Side-chain replacements in an antibody Fv against TxnU1

The target is TxnU1, from Streptomyces: MPPAAAKESPPRGLPSPVGTWTARVRRPGGDSAGSFCFTAYGHALLTVGGVGAGRWSSLGPGDFLFRITEPLLDDRGACVGWVDIEQLASQRGGSFTSRGTSRVYDADGRLTRAVPVEIHATRVGS

The starting antibody Fv is: VH: QVQLQESGPGLVKPSQTLSLTCSFSGFSISSRIQFVGWIRQPSGKGLEWLAHIKYDDDKYYNPSLKSRLTISKDTSKNQVSLKITSVTAADTAVYFCAHQNLVSPDKNYWGQGTLVTVSS VL: DIQMTQSTSSLSASVGDRVTITCRASQSIDKSLNWYQQKPGKAVKLLIYYASNLVSGVPSRFSGSGSGTDYTLTISSLQQEDFATYFCQQDFSLPYTFGQGTKLEIK

Modelled complex:
Amino acid sequence: MPPAAAKESPPRGLPSPVGTWTARVRRPGGDSAGSFCFTAYGHALLTVGGVGAGRWSSLGPGDFLFRITEPLLDDRGACVGWVDIEQLASQRGGSFTSRGTSRVYDADGRLTRAVPVEIHATRVGS
Amino acid sequence: QVQLQESGPGLVKPSQTLSLTCSFSGFSISSRIQFVGWIRQPSGKGLEWLAHIKYDDDKYYNPSLKSRLTISKDTSKNQVSLKITSVTAADTAVYFCAHQNLVSPDKNYWGQGTLVTVSS
Amino acid sequence: DIQMTQSTSSLSASVGDRVTITCRASQSIDKSLNWYQQKPGKAVKLLIYYASNLVSGVPSRFSGSGSGTDYTLTISSLQQEDFATYFCQQDFSLPYTFGQGTKLEIK
């Protein structure tokens, strides 16, 4: 850990999004709870409010992009479609906000719905 | 094949609670891509969405009636119920149960509706 | 709440006619627009979802188009069984709301 440069010091949280986050997910159709995990290896994981996986990457200090594919399953467990989640996020301390679009596809790849989504997230203790 | 059937009291007195049940087949409310809701239509009037319930028991209500509405499900019986408290003549309508699918073109199958008349 | 407006409440047409029914939202709904058919004594049927996606089993003479606030349902060659009331509905935001309906009648 380099000594105490403000952007590399963790007084209010990590300089990267790595870790676990609880979130309020805001959609035109209503708000819901969510949970996300970002790994040091570039994984982005949705763990509450759906189950999905994808990637995140840095866009500069405090800014990052994440993309998550959430498979949609019927009650037999068969994949009947998916949601592509794309979010541009800004982290400050122990919180981030992000905006983007979630796109719903059926199993044949037809776009059936697109929803603007805003996320407000708070880091969970390590 | 998806089928939904409403049952209700037919006649309810003002100030009482209206209870409706939707029995369905051909899908499970336990699937995260399926949910069931209620819509009503007063005679000669437009359609009004009332509520829907999701697999994880999240419930959504029309704000104009929210204080009077309760939606619930019984997954083992494939049933969804709606209660409306303190009814008035304005609650006289045909009540429809409707299925929604998040993904598939089969979304929004409706029951035939059940007429509920408030008062005498 | 998003207001849905069908400016025509009743439309007269003959078998074989091309019919267009319009629907306007009070704000952009990003194609989150469904079309339903209602006949007396019958279950309400979904015809079109996400503005232009035809439900399986619905005849190809039905089509939907539009974006933003303005949407249309088109029947390319009207058939006897198509005389009904047609509703648009937005599912962009809660509460979901419906247009007042357009009754399609025999001329």
């Amino acid at each position: 850990m380099p000594p105490a440069a403000a952007k590399e010091s963790p007084p209010r949280g990590l300089p990267s999004p790595v870790g676990t986050w609880t979130a309020r997910v805001r959609r035109p159709g209503g708000d819901s709870a969510g949970s996300f995990c970002f790994t040091a290896y570039g994984h982005a994981l949705l763990t509450v409010g759906g189950v999905g996986a994808g990637r995140w990457s840095s866009l500069g200090p405090g800014d990052f992009l994440f993309r998550i594919t959430e498979p949609l399953l019927d009650d037999r467990g068969a994949c009947v479609g998916w949601v592509d989640i794309e979010q541009l996020a800004s982290q400050r301390g122990g919180s981030f906000t992000s905006r983007g679009t979630s796109r719903v596809y059926d199993a044949d790849g037809r776009l059936t719905r697109a929803v603007p989504v805003e996320i407000h997230a708070t880091r969970v203790g390590s | 094949q998806v089928q939904l059937q409403e049952s209700g009291p037919g006649l309810v007195k003002p100030s009482q609670t209206l209870s409706l049940t939707c029995s369905f087949s051909g899908f499970s409310i336990s699937s995260r891509i399926q949910f069931v809701g209620w819509i009503r239509q007063p005679s000669g009037k437009g359609l009004e969405w009332l509520a829907h319930i999701k697999y994880d028991d999240d419930k959504y209500y029309n704000p104009s009636l929210k204080s009077r509405l309760t939606i619930s499900k019984d997954t083992s019986k494939n049933q969804v119920s709606l209660k409306i408290t303190s009814v008035t003549a304005a609650d006289t309508a045909v009540y429809f149960c409707a299925h929604q699918n998040l993904v598939s073109p089969d979304k929004n199958y409706w029951g035939q509706g059940t007429l509920v008349t408030v008062s005498s | 709440d998003i207001q849905m407006t069908q400016s025509t409440s009743s439309l007269s047409a003959s078998v074989g006619d091309r019919v267009t029914i319009t629907c306007r939202a009070s704000q952009s709904i990003d194609k989150s627009l469904n079309w339903y058919q209602q006949k007396p004594g019958k279950a309400v049927k979904l015809l079109i979802y996400y503005a232009s996606n035809l439900v399986s089993g619905v005849p190809s003479r039905f089509s939907g188009s539009g974006s933003g606030t303005d949407y249309t349902l088109t029947i390319s060659s009207l058939q006897q069984e198509d005389f009904a009331t047609y509703f648009c509905q937005q599912d962009f935001s809660l509460p979901y709301t419906f247009g007042q309906g357009t009754k399609l009648e025999i001329k």

The site consists largely of strands, including target L72, L73, V80 and T112 through P116, bordered by loops carrying P28, G29, D74, D75, R110 and L111. At the start, the heavy chain lies against target L72 and nearby acidic residues, while the light chain covers target R110 through R113, P116, P28 and G29. Residues are numbered sequentially along each chain, not by an antibody convention. All structures and outcomes here come from computed predictions, not from measurements.

The first mutant carries heavy-chain I33->F in CDR-H1, where the isoleucine touches target L72 and D74. The predicted outcome is a gain in binding to the target, and this mutant becomes the running best. The phenylalanine keeps target L72 and trades D74 for V80, while heavy-chain S30 comes against target D75. The ring probably fits this nonpolar patch better than the beta-branched isoleucine does.

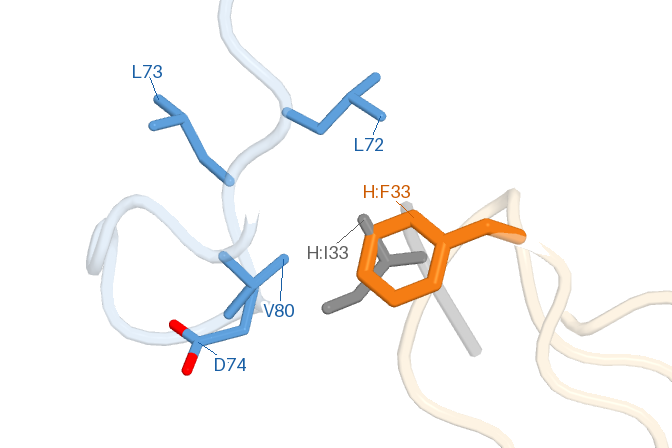
Heavy-chain I33->F, with the old side chain in gray, the new one in orange, and target L72, L73, D74 and V80 in blue. In every panel, a dashed line is a polar contact in that particular model; the text counts only contacts that most of the models share.

Light-chain Y50->K replaces a CDR-L2 tyrosine that lies along target L111, T112, R113 and A114. Should this replacement be made, recognition of the target is expected to deteriorate sharply, so the tyrosine stays. The mutant cannot be placed reliably on the target. A likely reason is that lysine gives up a broad aromatic surface and brings a positive charge close to target R113.

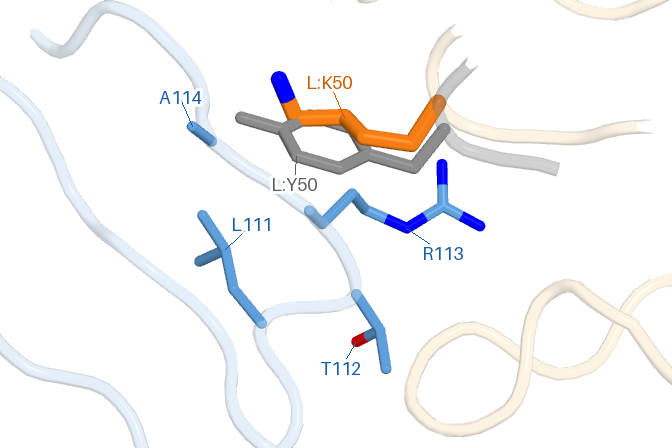
Light-chain Y50->K beside target L111, T112, R113 and A114.

In the same loop, light-chain N53->Y changes an asparagine that rests against target R110 and hydrogen-bonds to the backbone of target L111. This mutant's predicted affinity sinks far below that of the running best, and the asparagine is retained. No dependable binding geometry emerges. Tyrosine may be too bulky here and too long to reproduce the backbone bond.

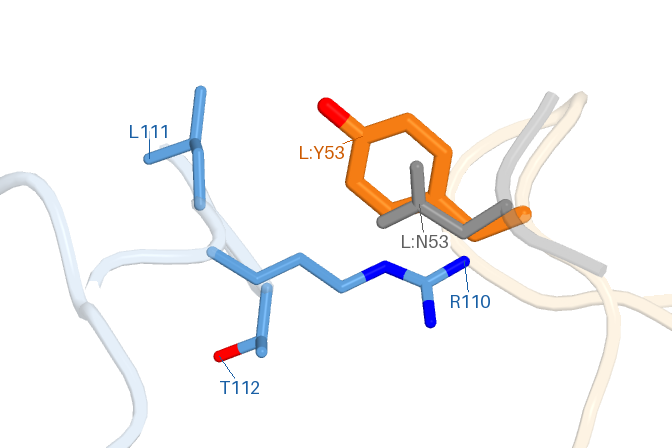
Light-chain N53->Y beside target R110, L111 and T112.

Heavy-chain R32->W exchanges a CDR-H1 arginine that forms a salt bridge with target E70. Computed affinity after this replacement is essentially unchanged, and the running best keeps its arginine. The tryptophan hydrogen-bonds to target E70 and touches R27, L72 and V83. Heavy-chain H52 gains a hydrogen bond to the target backbone at G29, as do heavy-chain K54 and Y60 at target D31. However, heavy-chain S30 leaves target D75, heavy-chain F33 leaves target V80, and light-chain S93 leaves target P28. The gains and losses may simply cancel.

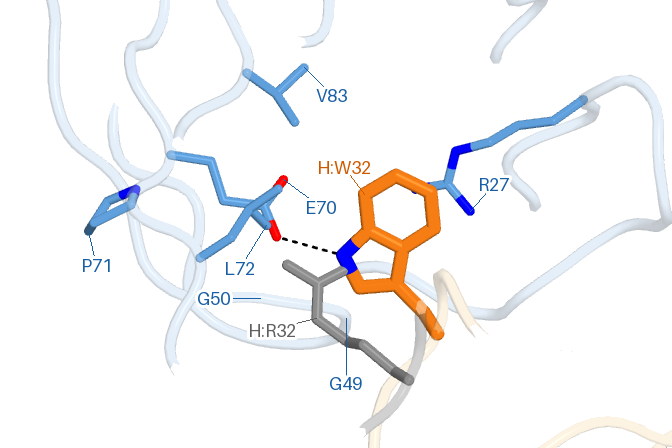
Heavy-chain R32->W among target residues including R27, E70, L72 and V83.

Heavy-chain F33->L puts an aliphatic side chain in place of the ring that meets target L72 and V80. The modelled outcome is no real change in binding, and phenylalanine is carried forward. Leucine holds target L72 but misses V80, and heavy-chain S30 loses target D75. Those lost contacts therefore seem dispensable. What may matter more is a hydrophobic side chain that, unlike isoleucine, does not branch next to the backbone.

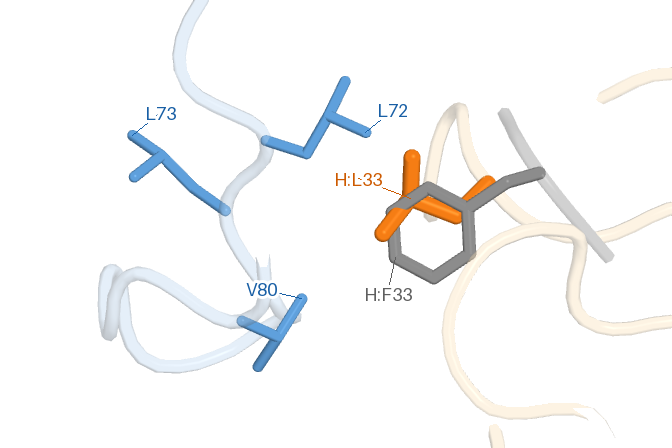
Heavy-chain F33->L beside target L72, L73 and V80.

Heavy-chain F33->K introduces a charge at that same contact with target L72 and V80. With this replacement, recognition is predicted to deteriorate, and the running best stands. Lysine still reaches target L72, and heavy-chain V103 gains a backbone hydrogen bond to target T112, but the contacts lost with leucine are lost here too. Since leucine tolerates those losses, the cost probably comes from setting a charged group against a nonpolar surface.

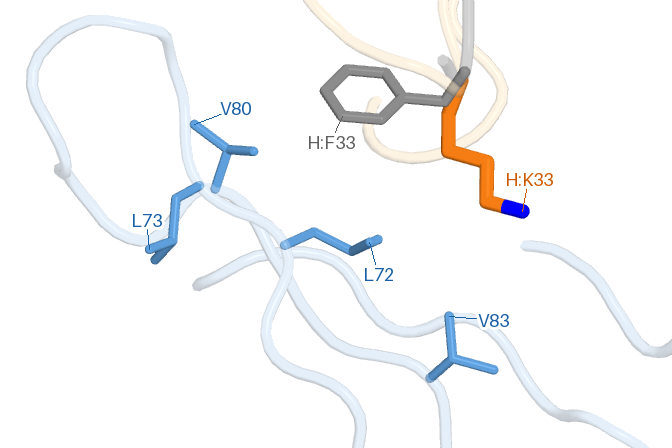
Heavy-chain F33->K beside target L72, L73, V80 and V83.

The next mutant combines heavy-chain F33->A with light-chain Y49->M and N53->E. The phenylalanine covers target L72 and V80. The tyrosine, a framework residue, hydrogen-bonds to target R110 and leans on R110 and T112, while the asparagine engages target R110 and the L111 backbone. This mutant's computed affinity falls far below that of the running best, and none of its replacements is kept. No trustworthy complex is obtained. Weakening both chains' contacts at once is a plausible cause, but the loss cannot be assigned to any one replacement.

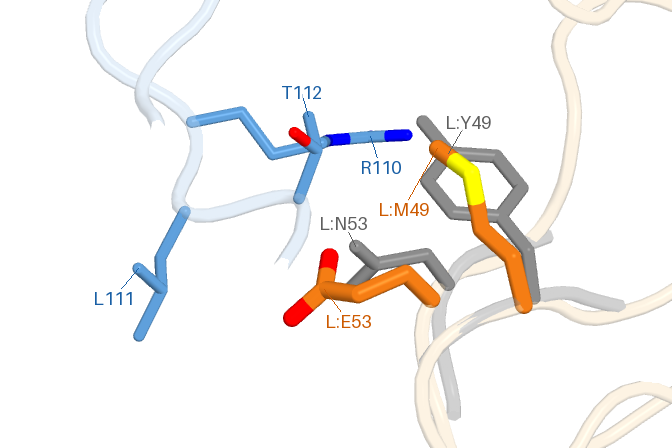
Light-chain Y49->M and N53->E, laid onto the earlier design's pose, beside target R110, L111 and T112.

Light-chain D30->W changes a CDR-L1 aspartate that has no lasting contact with the target. Predicted affinity after this replacement is greatly improved, making this mutant the running best. The tryptophan spreads over target A114, V115 and P116. Backbone hydrogen bonds appear from light-chain F92 to target R113 and from heavy-chain V103 to target T112. That valine also reaches target V104, while light-chain L94 slips away from target G29. The indole ring probably buries a nonpolar stretch of strand that aspartate leaves uncovered, and it may steady the neighboring contacts.

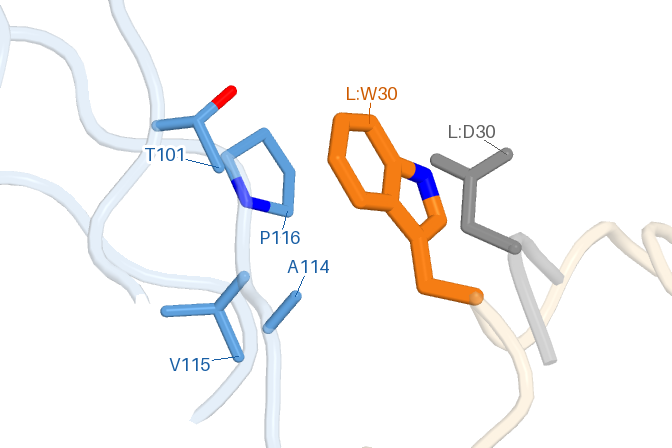
Light-chain D30->W beside target T101, A114, V115 and P116.

Heavy-chain F33->P removes a ring whose steady partner in this running best is target L72. The expected outcome is a loss of binding, so phenylalanine remains. Proline makes no consistent contact, and heavy-chain V103 loses target V104. Proline is probably too compact to reach the leucine, and its constrained backbone may also reshape CDR-H1.

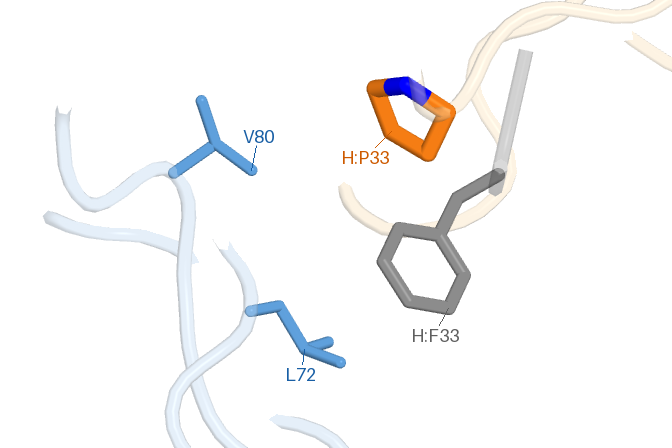
Heavy-chain F33->P beside target L72 and V80.

Light-chain W30->G takes away the side chain lying over target A114, V115 and P116. Should it be made, modelled recognition will deteriorate, and the tryptophan is kept. Glycine has no stable contact, and light-chain F92 loses its backbone hydrogen bond to target R113, although heavy-chain L102 gains one to target T112. This suggests that the ring itself contributes, beyond any benefit of removing the original aspartate.

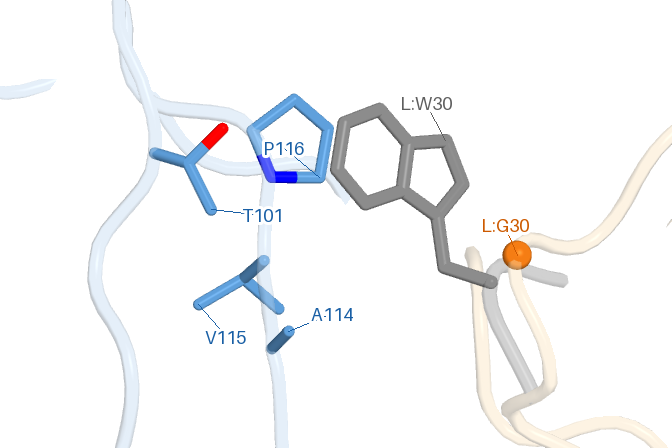
Light-chain W30->G beside target T101, A114, V115 and P116.

Another mutant joins heavy-chain R32->K and L102->N with light-chain L54->Q. The arginine pairs with target E70, the CDR-H3 leucine only grazes target T112 and R113, and the CDR-L2 leucine just brushes target R110. This mutant's predicted affinity rises above that of the running best, and all three replacements are carried forward. The lysine gives up target E70 to lie along L73, D74 and D75, with a hydrogen bond to the L73 backbone and a backbone hydrogen bond to D75. The asparagine finds no regular partner, and the glutamine remains marginal. Heavy-chain F33 gains target L73, while heavy-chain V103 loses target V104 and D106. The lysine's new contacts offer a possible explanation, but no mutant separates its effect from the other two.

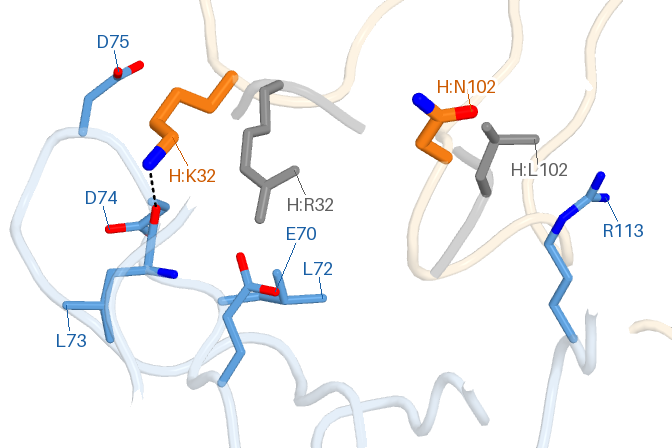
Heavy-chain R32->K and L102->N with target E70, L72, L73, D74, D75 and R113.

Light-chain W30->I substitutes a smaller hydrophobic residue for the ring on target A114, V115 and P116. Computed affinity after this replacement is greatly reduced, and the running best is unchanged. Isoleucine reaches only target P116, and heavy-chain K32 no longer rests against target D75. Hydrophobicity alone seems insufficient without the breadth to span the strand. The contacts do not clearly explain why this loss exceeds that with glycine, though the two mutants come from different running bests.

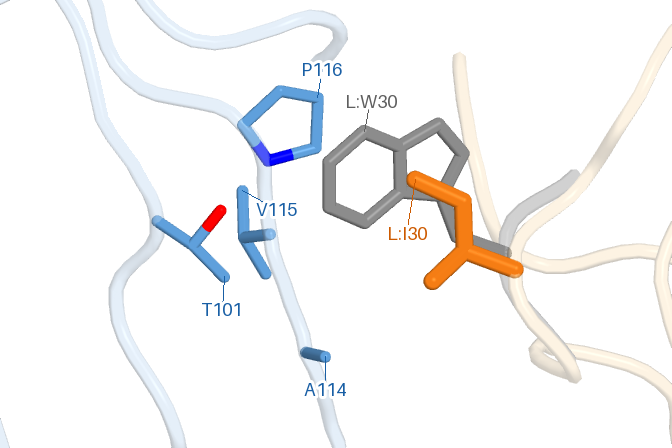
Light-chain W30->I beside target T101, A114, V115 and P116.

Light-chain S93->I enlarges a CDR-L3 serine that touches target P28. The predicted outcome is no real change in binding, and serine stays. Isoleucine meets the same proline and nothing new, so its extra nonpolar surface probably goes unused.

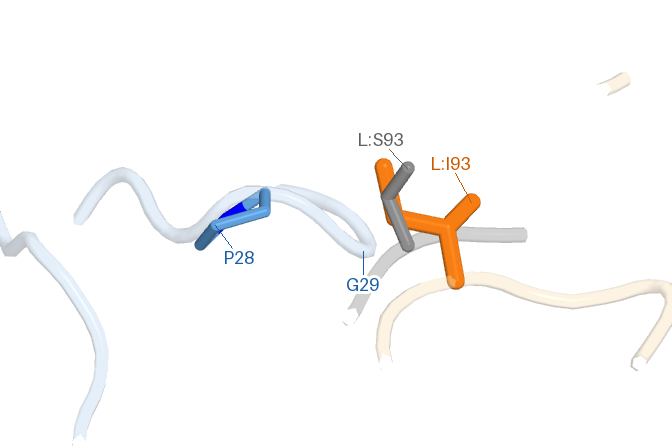
Light-chain S93->I beside target P28 and G29.

Heavy-chain P105->L comes together with light-chain W30->L and L94->W. The CDR-H3 proline sits against target T112, the tryptophan spans target A114 through P116, and the CDR-L3 leucine skims target P28 and G29. Should these replacements be made, recognition is expected to deteriorate, and none is adopted. Heavy-chain L105 keeps target T112, light-chain L30 reaches only target P116, and light-chain W94 finds no steady partner. Heavy-chain N102 gains a hydrogen bond to target R113, but light-chain D91 loses both its salt bridge and its backbone hydrogen bond to that arginine, and light-chain Y49 leaves target T112. Reduced coverage of the strand and the broken charge pair may both contribute, though the replacements cannot be judged separately.

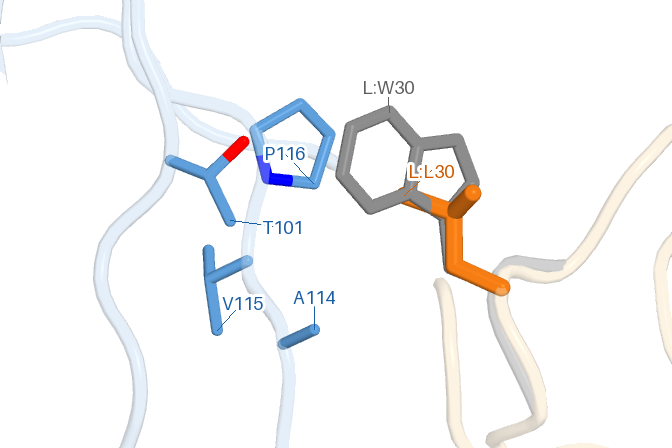
Light-chain W30->L beside target T101, A114, V115 and P116.

The best design overall carries heavy-chain R32->K, I33->F and L102->N with light-chain D30->W and L54->Q. It is predicted to bind far better than the start, and its interface is modelled with confidence.

Its sequence is: VH: QVQLQESGPGLVKPSQTLSLTCSFSGFSISSKFQFVGWIRQPSGKGLEWLAHIKYDDDKYYNPSLKSRLTISKDTSKNQVSLKITSVTAADTAVYFCAHQNNVSPDKNYWGQGTLVTVSS VL: DIQMTQSTSSLSASVGDRVTITCRASQSIWKSLNWYQQKPGKAVKLLIYYASNQVSGVPSRFSGSGSGTDYTLTISSLQQEDFATYFCQQDFSLPYTFGQGTKLEIK

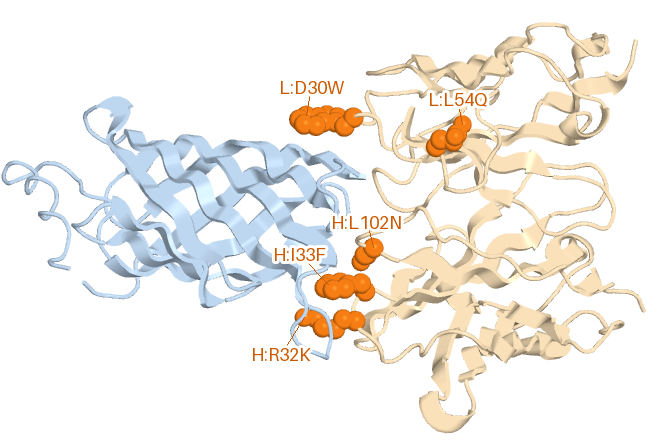
The whole final complex, with the target in pale blue, the antibody in pale orange, and side chains that differ from the start as orange spheres.

Against TxnU1, the predictions favor covering two nonpolar patches while preserving the contacts around target R110 through R113. At light-chain position 30, they favor a broad tryptophan over target A114, V115 and P116, rather than aspartate, glycine or isoleucine. At heavy-chain position 33, they favor phenylalanine or leucine against target L72, rather than isoleucine, lysine or proline. They also favor keeping aromatic light-chain Y50 and small, polar light-chain N53, where lysine and tyrosine, respectively, are best avoided. Light-chain Y49 at target R110, light-chain D91 paired with target R113, and heavy-chain K32 along target L73 through D75 belong to the preferred interface, although their individual contributions are not isolated. Extra hydrophobic bulk at heavy-chain position 32 or light-chain position 93 brings no predicted benefit.